User: How can a small helical binder grip a surface where greasy and aromatic side chains sit among acidic ones, which are costly to strip of water? The target is a PIN domain-containing protein from Desulfovibrionales.

Target sequence: MAQSKILVDTNIYLRFAQSIHPLLFRPFCPDEFTLYITHRFQKEYDRQPRLREKFCWVNKDMYSENRSQRINISRAQQKEAVLANGYISDYNLAQSLGVQEVDIDILAHALALDVPVVTDDRDMTQLANVFSIGVWNSLELMKTMLDCNHLSQKDLDAVVGYMEYMEDLPWRRYIQDYARMFPQSKYNV

Starting binder: MSRAIRRAFRRRMRALMQEYIRAKREAESSGGSSEDETPTFEDLERKLSEIQEEMLRANARAR

Predicted starting complex, target first:
């Protein structure tokens, strides 16, 4: 049975990985879904002092070692990712979608590898849909993980609690949407 | 969607990307850009939409 590989964007990683360790390279559900992040993450994190201050745990060895377990990519797929990056980047500019270079790189790799991405970003989702790249949001990821007993409700509540503590909720009504999707969550009275 | 339909769609998508990138490089190499030779947003969107519609029709037929 083939592993079902999924790429996460920068924000998904930052929101999940502190609370769920190891997050990456850990198969879950009968489909053997497995989360990966591209190597561009480390550059983006290192480039932004605000991310380093806010998410100071990222460079601890346990998390760095987890990120080092990268998705396998062939030379042919690497060439395809380079072509896709150029094309998707031009489309992003022409449509004024404002998707960042790191996220365009994630989409390019997803297209070349034929794998979905996880993101809560509206513009990134719109761009992925143009290229028929599968998209999950964080609530769908959490629902999948709960339903196959990969994570407990307590684990998910910790993820959302961290988002809340860091003031990093993906959208205004996130807690309400989470509580509705997860009846056993601590956010339901 | 079937694996065969998805592979066909990706072959078409790859060909479109290669054509676009090649045309863009040729326009840049000929001593400057000309809007008449450079693929436009409208051309990109139209071709992508056509490929997506073909994939959807093929997927519906496979059901």
């Amino acid at each position: 049975m083939a592993q079902s590989k999924i790429l996460v964007d920068t924000n998904i990683y930052l929101r999940f990985a502190q609370s769920i360790h190891p997050l990456l390279f850990r198969p879950f559900c009968p489909d053997e879904f497995t989360l990966y992040i591209t190597h561009r993450f480390q550059k983006e994190y290192d480039r932004q002092p605000r991310l380093r201050e806010k998410f100071c745990w990222v460079n601890k060895d346990m998390y760095s070692e987890n990120r080092s377990q990268r998705i396998n990519i062939s030379r042919a797929q690497q060439k395809e990712a380079v072509l896709a990056n150029g094309y998707i980047s031009d489309y992003n500019l022409a449509q004024s979608l404002g998707v960042q270079e790191v996220d365009i790189d994630i989409l390019a790799h997803a297209l070349a590898l034929d794998v979905p991405v996880v993101t809560d970003d509206r513009d990134m989702t719109q761009l992925a849909n143009v290229f028929s790249i599968g998209v999950w949001n964080s609530l769908e990821l959490m629902k999948t993980m709960l339903d196959c007993n990969h994570l407990s409700q307590k684990d998910l509540d910790a993820v959302v609690g961290y988002m809340e503590y860091m003031e990093d909720l993906p959208w205004r009504r996130y807690i309400q949407d989470y509580a509705r999707m997860f009846p056993q969550s601590k956010y339901n009275v | 969607m079937s694996r065969a339909i998805r592979r066909a769609f990706r072959r078409r998508m790859r060909a479109l990307m290669q054509e676009y990138i090649r045309a863009k490089r040729e326009a840049e190499s000929s001593g400057g850009s000309s809007e008449d030779e450079t693929p436009t947003f409208e051309d990109l969107e139209r071709k992508l939409s056509e490929i997506q519609e073909e994939m959807l029709r093929a997927n519906a037929r496979a059901r």

Advisor: It has to cover the nonpolar parts while leaving polar groups a partner or access to water. All structures and binding effects here are computed, not measured. The starting binder has no reliably modelled position on the target. Each round edits the template, meaning the best design so far. The binder has 63 residues, so any higher residue number belongs to the target.

User: What does p.Arg14Phe + p.Gln52Lys do?

Advisor: The pair is predicted to improve binding greatly and becomes the template. The binder now has a defined position: Phe14, on helix 1, rests against target Glu80 and Leu111, while Lys52, on helix 2, hydrogen-bonds to the backbone of Asn129 and Val130. A nonpolar ring and a positive hydrogen-bond donor plausibly anchor different spots, though their shares cannot be separated.

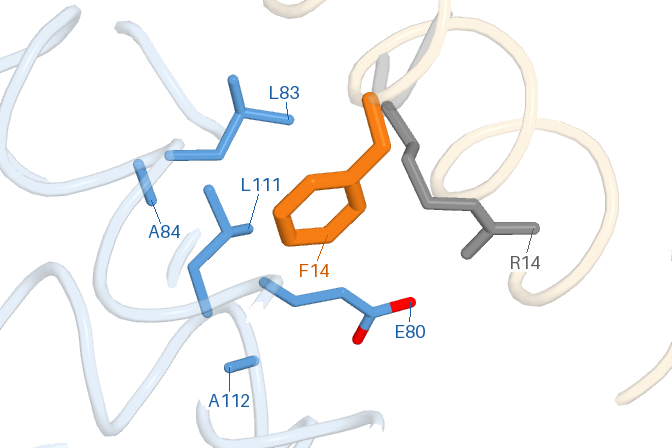
The p.Arg14Phe edit near target Glu80, Leu83, Ala84, Leu111 and Ala112, with the old side chain gray, the new one orange and target residues blue. These views use one predicted model apiece and draw its polar contacts as dashes; some don't hold up in repeat predictions, and the text doesn't count them.

User: And p.Tyr20Phe + p.Lys52Gly?

Advisor: This is predicted to impair binding severely, so the template stays. Tyr20, on helix 1, lies against target Tyr87 and Asp90 and hydrogen-bonds to the latter. Phenylalanine lacks that hydroxyl, and glycine removes the Lys52 amine. The binder no longer docks convincingly, and either loss could be responsible.

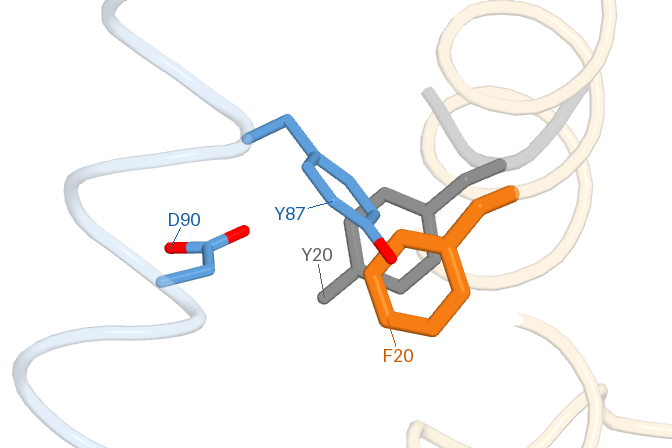
The p.Tyr20Phe edit beside target Tyr87 and Asp90.

User: What about p.Gln18Glu, on helix 1?

Advisor: Predicted binding is essentially unchanged, and the edit is not kept. Both side chains touch target Leu83, suggesting that shape matters more than charge here. Binder Phe41 loses contact with Tyr87 at no evident cost.

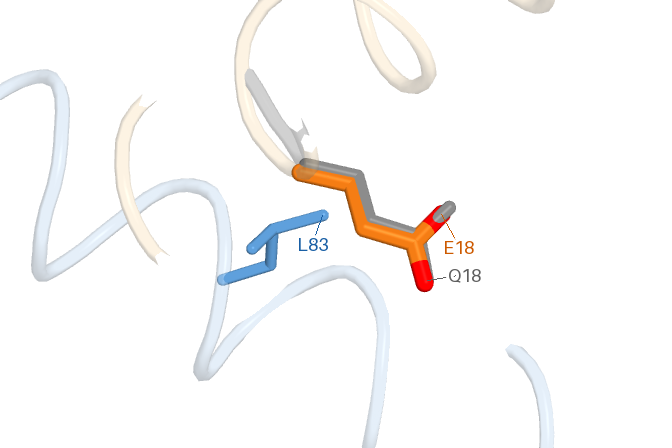
The p.Gln18Glu edit beside target Leu83.

User: How does p.Met17Phe + p.Glu45Asn fare?

Advisor: It is predicted to improve binding, and both edits join the template. Phe17, on helix 1, inherits methionine's target neighbors, Leu83, Ala84, Tyr87, Leu111 and Phe131, and a rigid ring may fill that nonpolar patch better. On helix 2, position 45 still touches Tyr91 but trades its hydrogen bond there for one from its own backbone to Tyr87. Binder Phe14 gains Ala84, while Arg10 loses a salt bridge to Asp114. Neither edit can claim the gain alone.

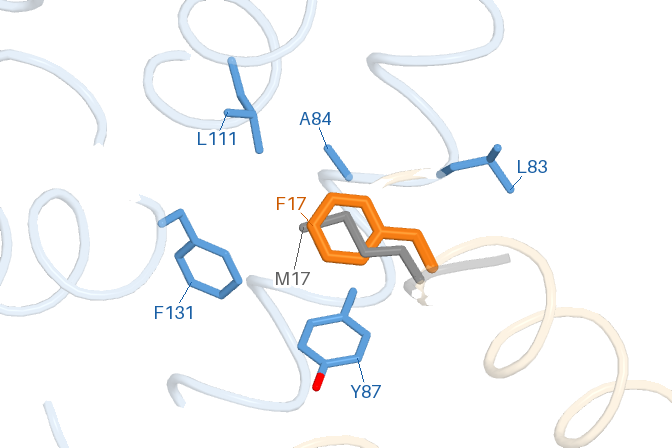
The p.Met17Phe edit among target Leu83, Ala84, Tyr87, Leu111 and Phe131.

User: What comes of p.Phe14Trp + p.Phe41Tyr?

Advisor: The pair is predicted to impair binding sharply and is dropped. Trp14 keeps the old ring's contacts and adds target Leu83. On helix 2, Phe41 touches Tyr87, Asp90, Tyr91 and Ala94, whereas Tyr41 reaches only Ala94. Binder Arg10 also switches its salt bridge from Glu80 to Asp114. Either enlarged ring might be nudging the binder out of place.

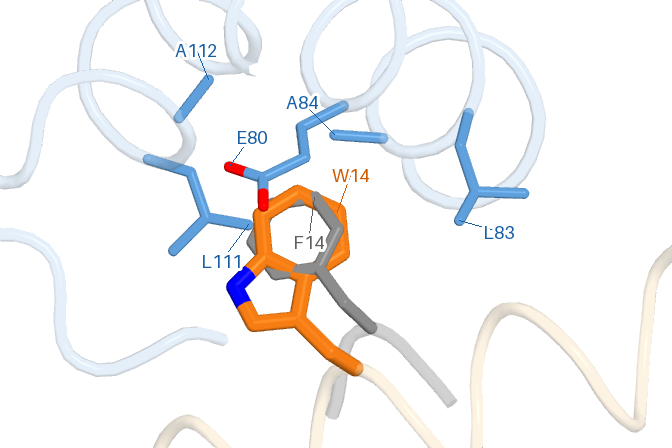
The p.Phe14Trp edit near target Glu80, Leu83, Ala84, Leu111 and Ala112.

User: And p.Phe9His + p.Met13Trp, both on helix 1?

Advisor: These are predicted to impair binding, so neither is kept. His9 gives up phenylalanine's contacts with target Phe131 and Ser132, and Trp13 retains Phe131 but loses Leu111. Binder Ile21 and Leu48 also lose contacts, although Leu44 gains one. A more polar ring beside a bulkier one seems to cover this patch less well.

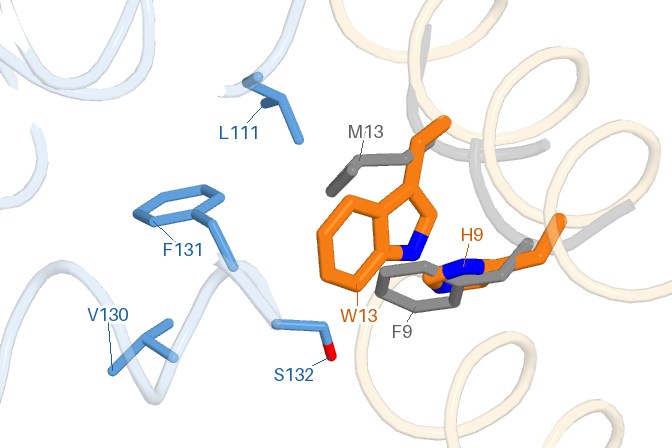
The p.Phe9His + p.Met13Trp edits near target Leu111, Val130, Phe131 and Ser132.

User: What happens with p.Phe9Glu + p.Phe17Tyr?

Advisor: They are predicted to impair binding heavily, and the template stands. Glu9 loses target Phe131 and only grazes Ser132. Tyr17 loses Leu83 and Ala84, and binder Met13 lets go of Leu111 and Phe131. Both edits put polar groups against nonpolar surface, a likely cost that new polar links from binder Arg10 and Asn45 do not offset.

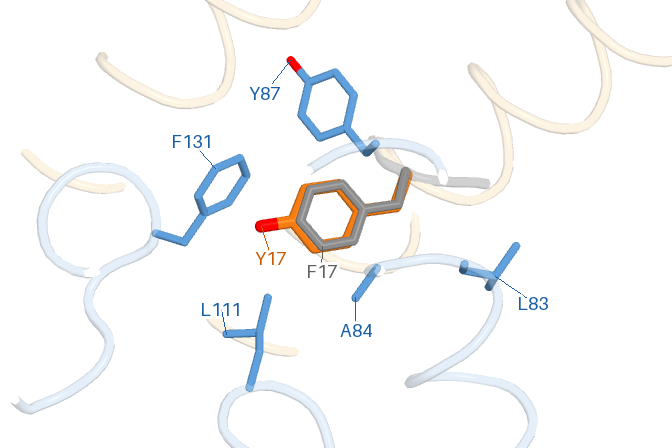
The p.Phe17Tyr edit among target Leu83, Ala84, Tyr87, Leu111 and Phe131.

User: What about p.Ile21Leu, on helix 1?

Advisor: Predicted binding holds level, and isoleucine stays. Leucine keeps target Leu83 but misses Gly86, while binder Leu44 gains Tyr87 and Phe41 loses Asp90. Either branched shape appears adequate.

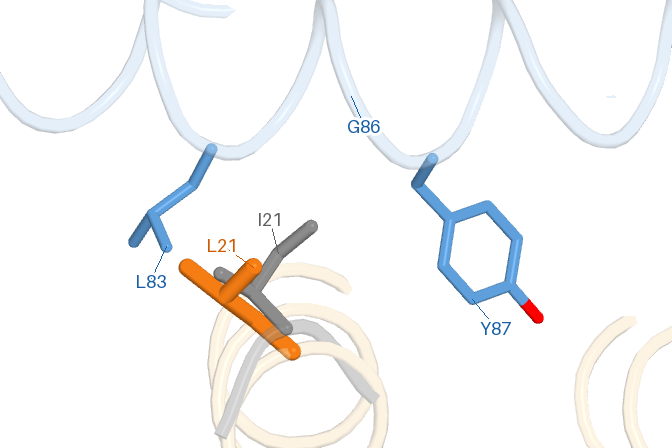
The p.Ile21Leu edit near target Leu83, Gly86 and Tyr87.

User: And p.Arg6Gly + p.Glu35Gly?

Advisor: The prediction hardly moves, and neither is adopted. Position 35, in the binder's loop, has no lasting target contact either way. Arg6, on helix 1, gives up its salt bridge to target Asp114, which may be worth little because water competes for such charges.

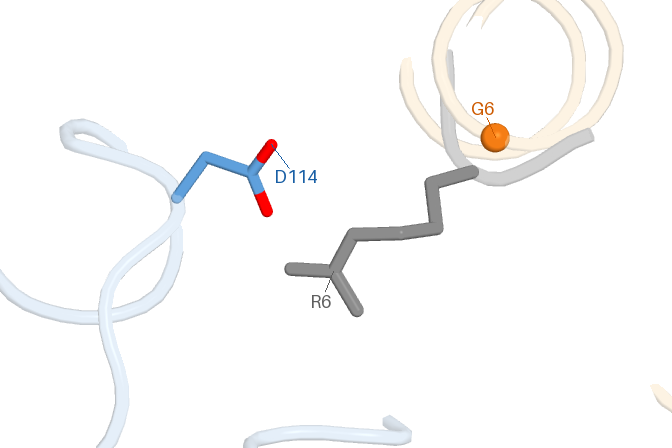
The p.Arg6Gly edit beside target Asp114.

User: How does p.Phe9Tyr + p.Leu44His turn out?

Advisor: It is predicted to improve binding and becomes the template. Tyr9 leaves target Phe131 but stays against Ser132 and adds a hydrogen bond to it. On helix 2, Leu44 only brushes Tyr87, whereas His44 packs against it and bonds to it through its own backbone. Binder Arg10 regains Asp114, while Met13 loses Phe131. Either new ring could account for the benefit.

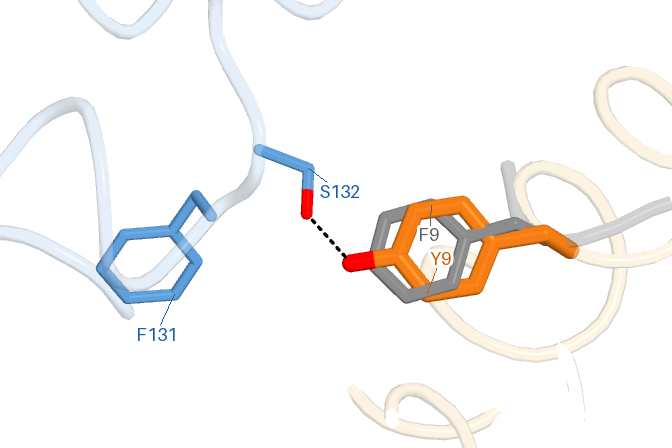
The p.Phe9Tyr edit beside target Phe131 and Ser132.

User: What does p.Lys52Glu do?

Advisor: It is predicted to impair binding drastically, so lysine stays. The hydrogen bonds to the backbone of target Asn129 and Val130 vanish, and glutamate merely skims Val130 and Ser132. Backbone carbonyls need a donor, which a carboxylate cannot supply. That reading also fits the earlier collapse of the pair containing Gly52.

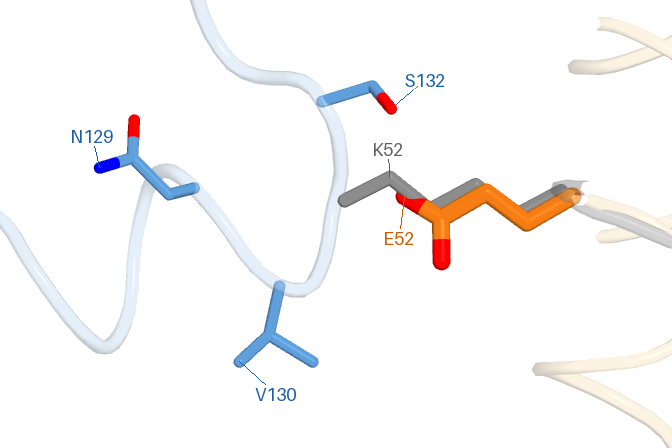
The p.Lys52Glu edit near target Asn129, Val130 and Ser132.

User: And p.Met13Leu?

Advisor: Predicted binding is about the same, and methionine remains. Leucine keeps target Leu111 and adds Phe131, binder Leu16 and Leu48 gain contacts, and Tyr9 shifts its hydrogen bond from Ser132 to the Phe131 backbone. A medium-sized nonpolar side chain seems sufficient, with the extra contacts bringing no clear benefit.

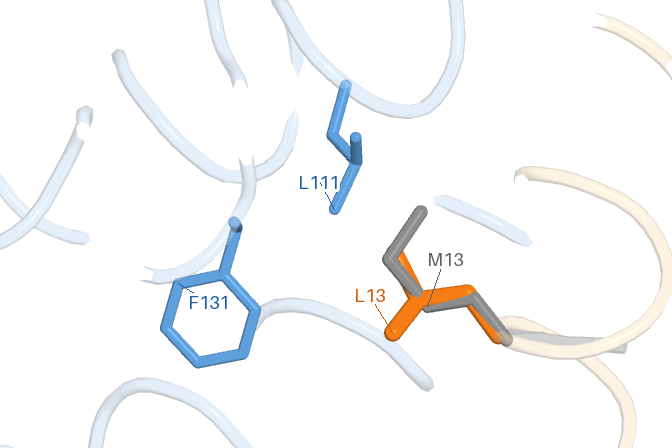
The p.Met13Leu edit beside target Leu111 and Phe131.

User: What about p.Leu16Ala, on helix 1?

Advisor: It makes no real predicted difference and is set aside. Leu16 only grazes target Tyr87, so there is probably little to lose as alanine withdraws. Binder Tyr9 drops its Ser132 hydrogen bond, and His44 and Leu48 lose some packing, without apparent penalty.

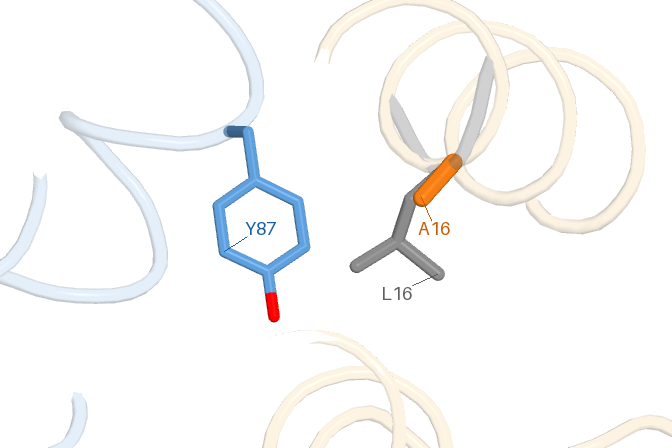
The p.Leu16Ala edit beside target Tyr87.

User: What comes of p.Tyr9Phe + p.Phe41Tyr?

Advisor: The combination is predicted to impair binding and is discarded. Phe9 touches target Ser132 but cannot hydrogen-bond to it. Tyr41 keeps Asp90, Tyr91 and Ala94 but loses Tyr87, and binder Gln18 leaves Leu83. Both designs containing Tyr41 fare worse, which makes it suspect, though it never appears alone.

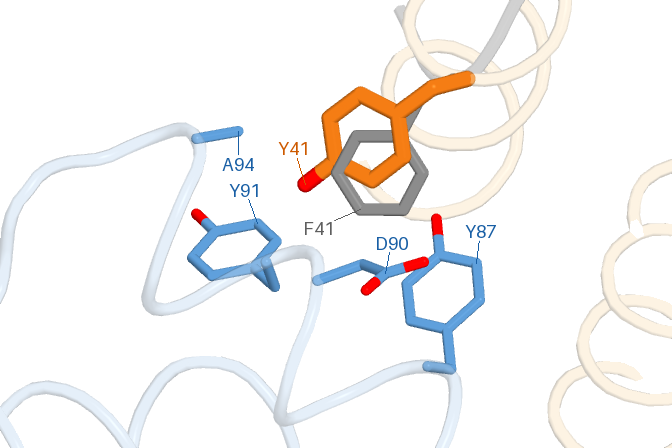
The p.Phe41Tyr edit near target Tyr87, Asp90, Tyr91 and Ala94.

User: And p.Gln18Met?

Advisor: This edit is predicted to impair binding, so glutamine stays. Methionine touches target Leu83 just as glutamine does. Binder Tyr9 loses its Ser132 hydrogen bond, but that happens harmlessly in other rounds, so the contacts do not explain the decline.

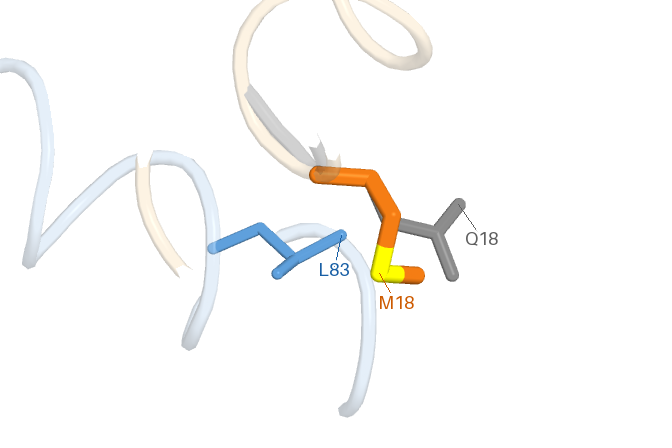
The p.Gln18Met edit beside target Leu83.

User: How does p.His44Trp fare?

Advisor: It is predicted to improve binding and enters the template. Like histidine, Trp44 lies against target Tyr87 and bonds to it through its own backbone. The partners are unchanged, so the gain may come from a broader, less polar ring covering the tyrosine more fully.

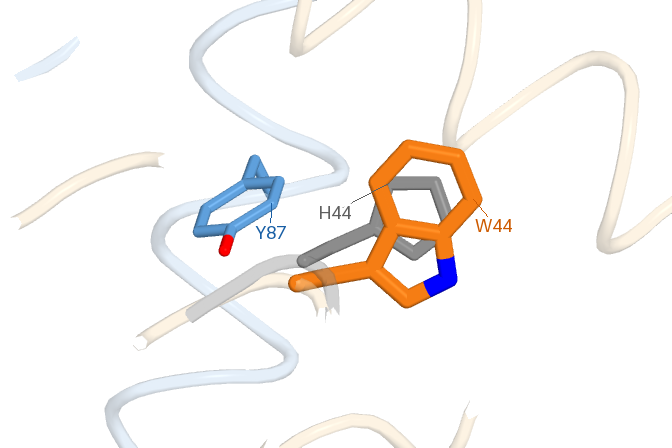
The p.His44Trp edit beside target Tyr87.

User: What about p.Phe41Leu + p.Met55Ser?

Advisor: Predicted binding stays comparable, and the template is retained. Leu41 holds target Tyr87 and Asp90 but no longer reaches Tyr91 or Ala94. Further along helix 2, Ser55 gives up methionine's faint contact with Ser132. Position 41 apparently does not require an aromatic ring.

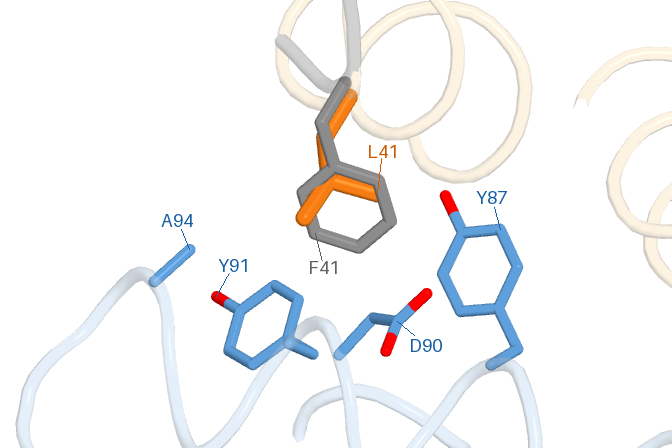
The p.Phe41Leu edit near target Tyr87, Asp90, Tyr91 and Ala94.

User: And p.Arg6Gln + p.Arg10Pro?

Advisor: They are predicted to impair binding substantially and are not kept. Both salt bridges to target Asp114 disappear, along with Arg10's hydrogen bonds to the backbone of Leu111 and Ala112. Proline may also distort helix 1. The earlier tolerance of Gly6 points toward position 10, although losing both arginines together could matter too.

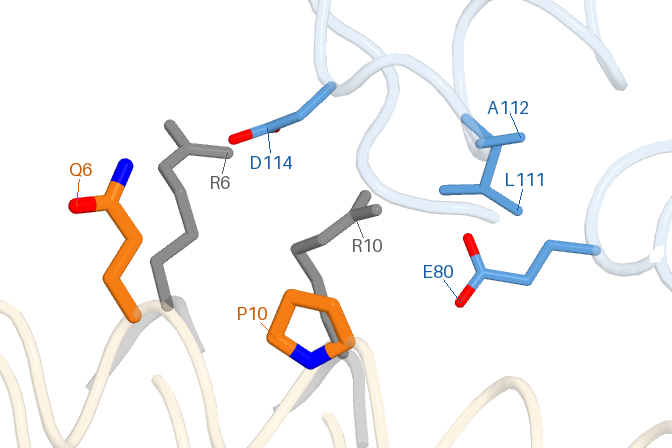
The p.Arg6Gln + p.Arg10Pro edits near target Glu80, Leu111, Ala112 and Asp114.

User: Which design comes out best overall?

Advisor: The one carrying p.Phe9Tyr + p.Arg14Phe + p.Met17Phe + p.Leu44Trp + p.Glu45Asn + p.Gln52Lys. It is predicted to bind far better than the start, with a confidently modelled interface.

Final binder: MSRAIRRAYRRRMFALFQEYIRAKREAESSGGSSEDETPTFEDWNRKLSEIKEEMLRANARAR

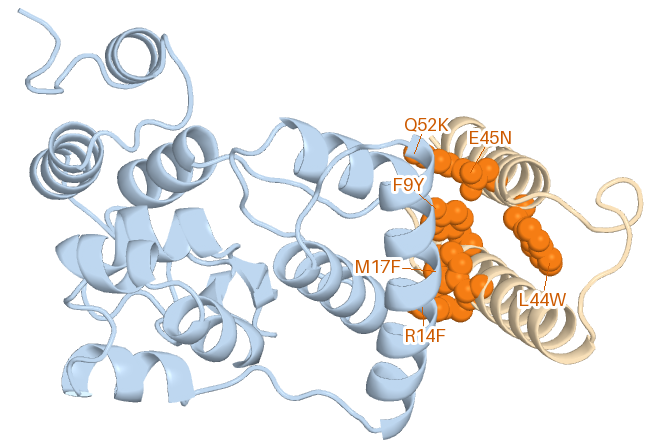
The whole final complex, with the target pale blue, the binder pale orange and side chains that differ from the start as orange spheres.

User: So what does this target want from a binder?

Advisor: The predictions favor a nonpolar core with polar anchors around it. Binder Phe14 and Phe17 cover the patch around target Leu111, flanked by medium-sized nonpolar side chains at 13 and 21. Target Tyr87 is surrounded by binder Tyr20, phenylalanine or leucine at 41, a broad ring at 44, Asn45 and Leu48.

The best-supported anchor is a hydrogen-bond donor at binder position 52, lysine here, facing the target backbone at Asn129. The favored design also pairs binder Arg10 with Asp114, Tyr20 and Lys24 with Asp90, and Tyr9 with Ser132, though none of these is tested alone. Binder positions 6, 16, 35 and 55 look forgiving.

The predictions argue against glutamate at binder position 52 and methionine at 18. From combined edits, and so less certainly, they also disfavor glycine at 52, proline at 10, histidine or glutamate at 9, tryptophan at 13 or 14, phenylalanine at 20, and an added hydroxyl at 17 or 41.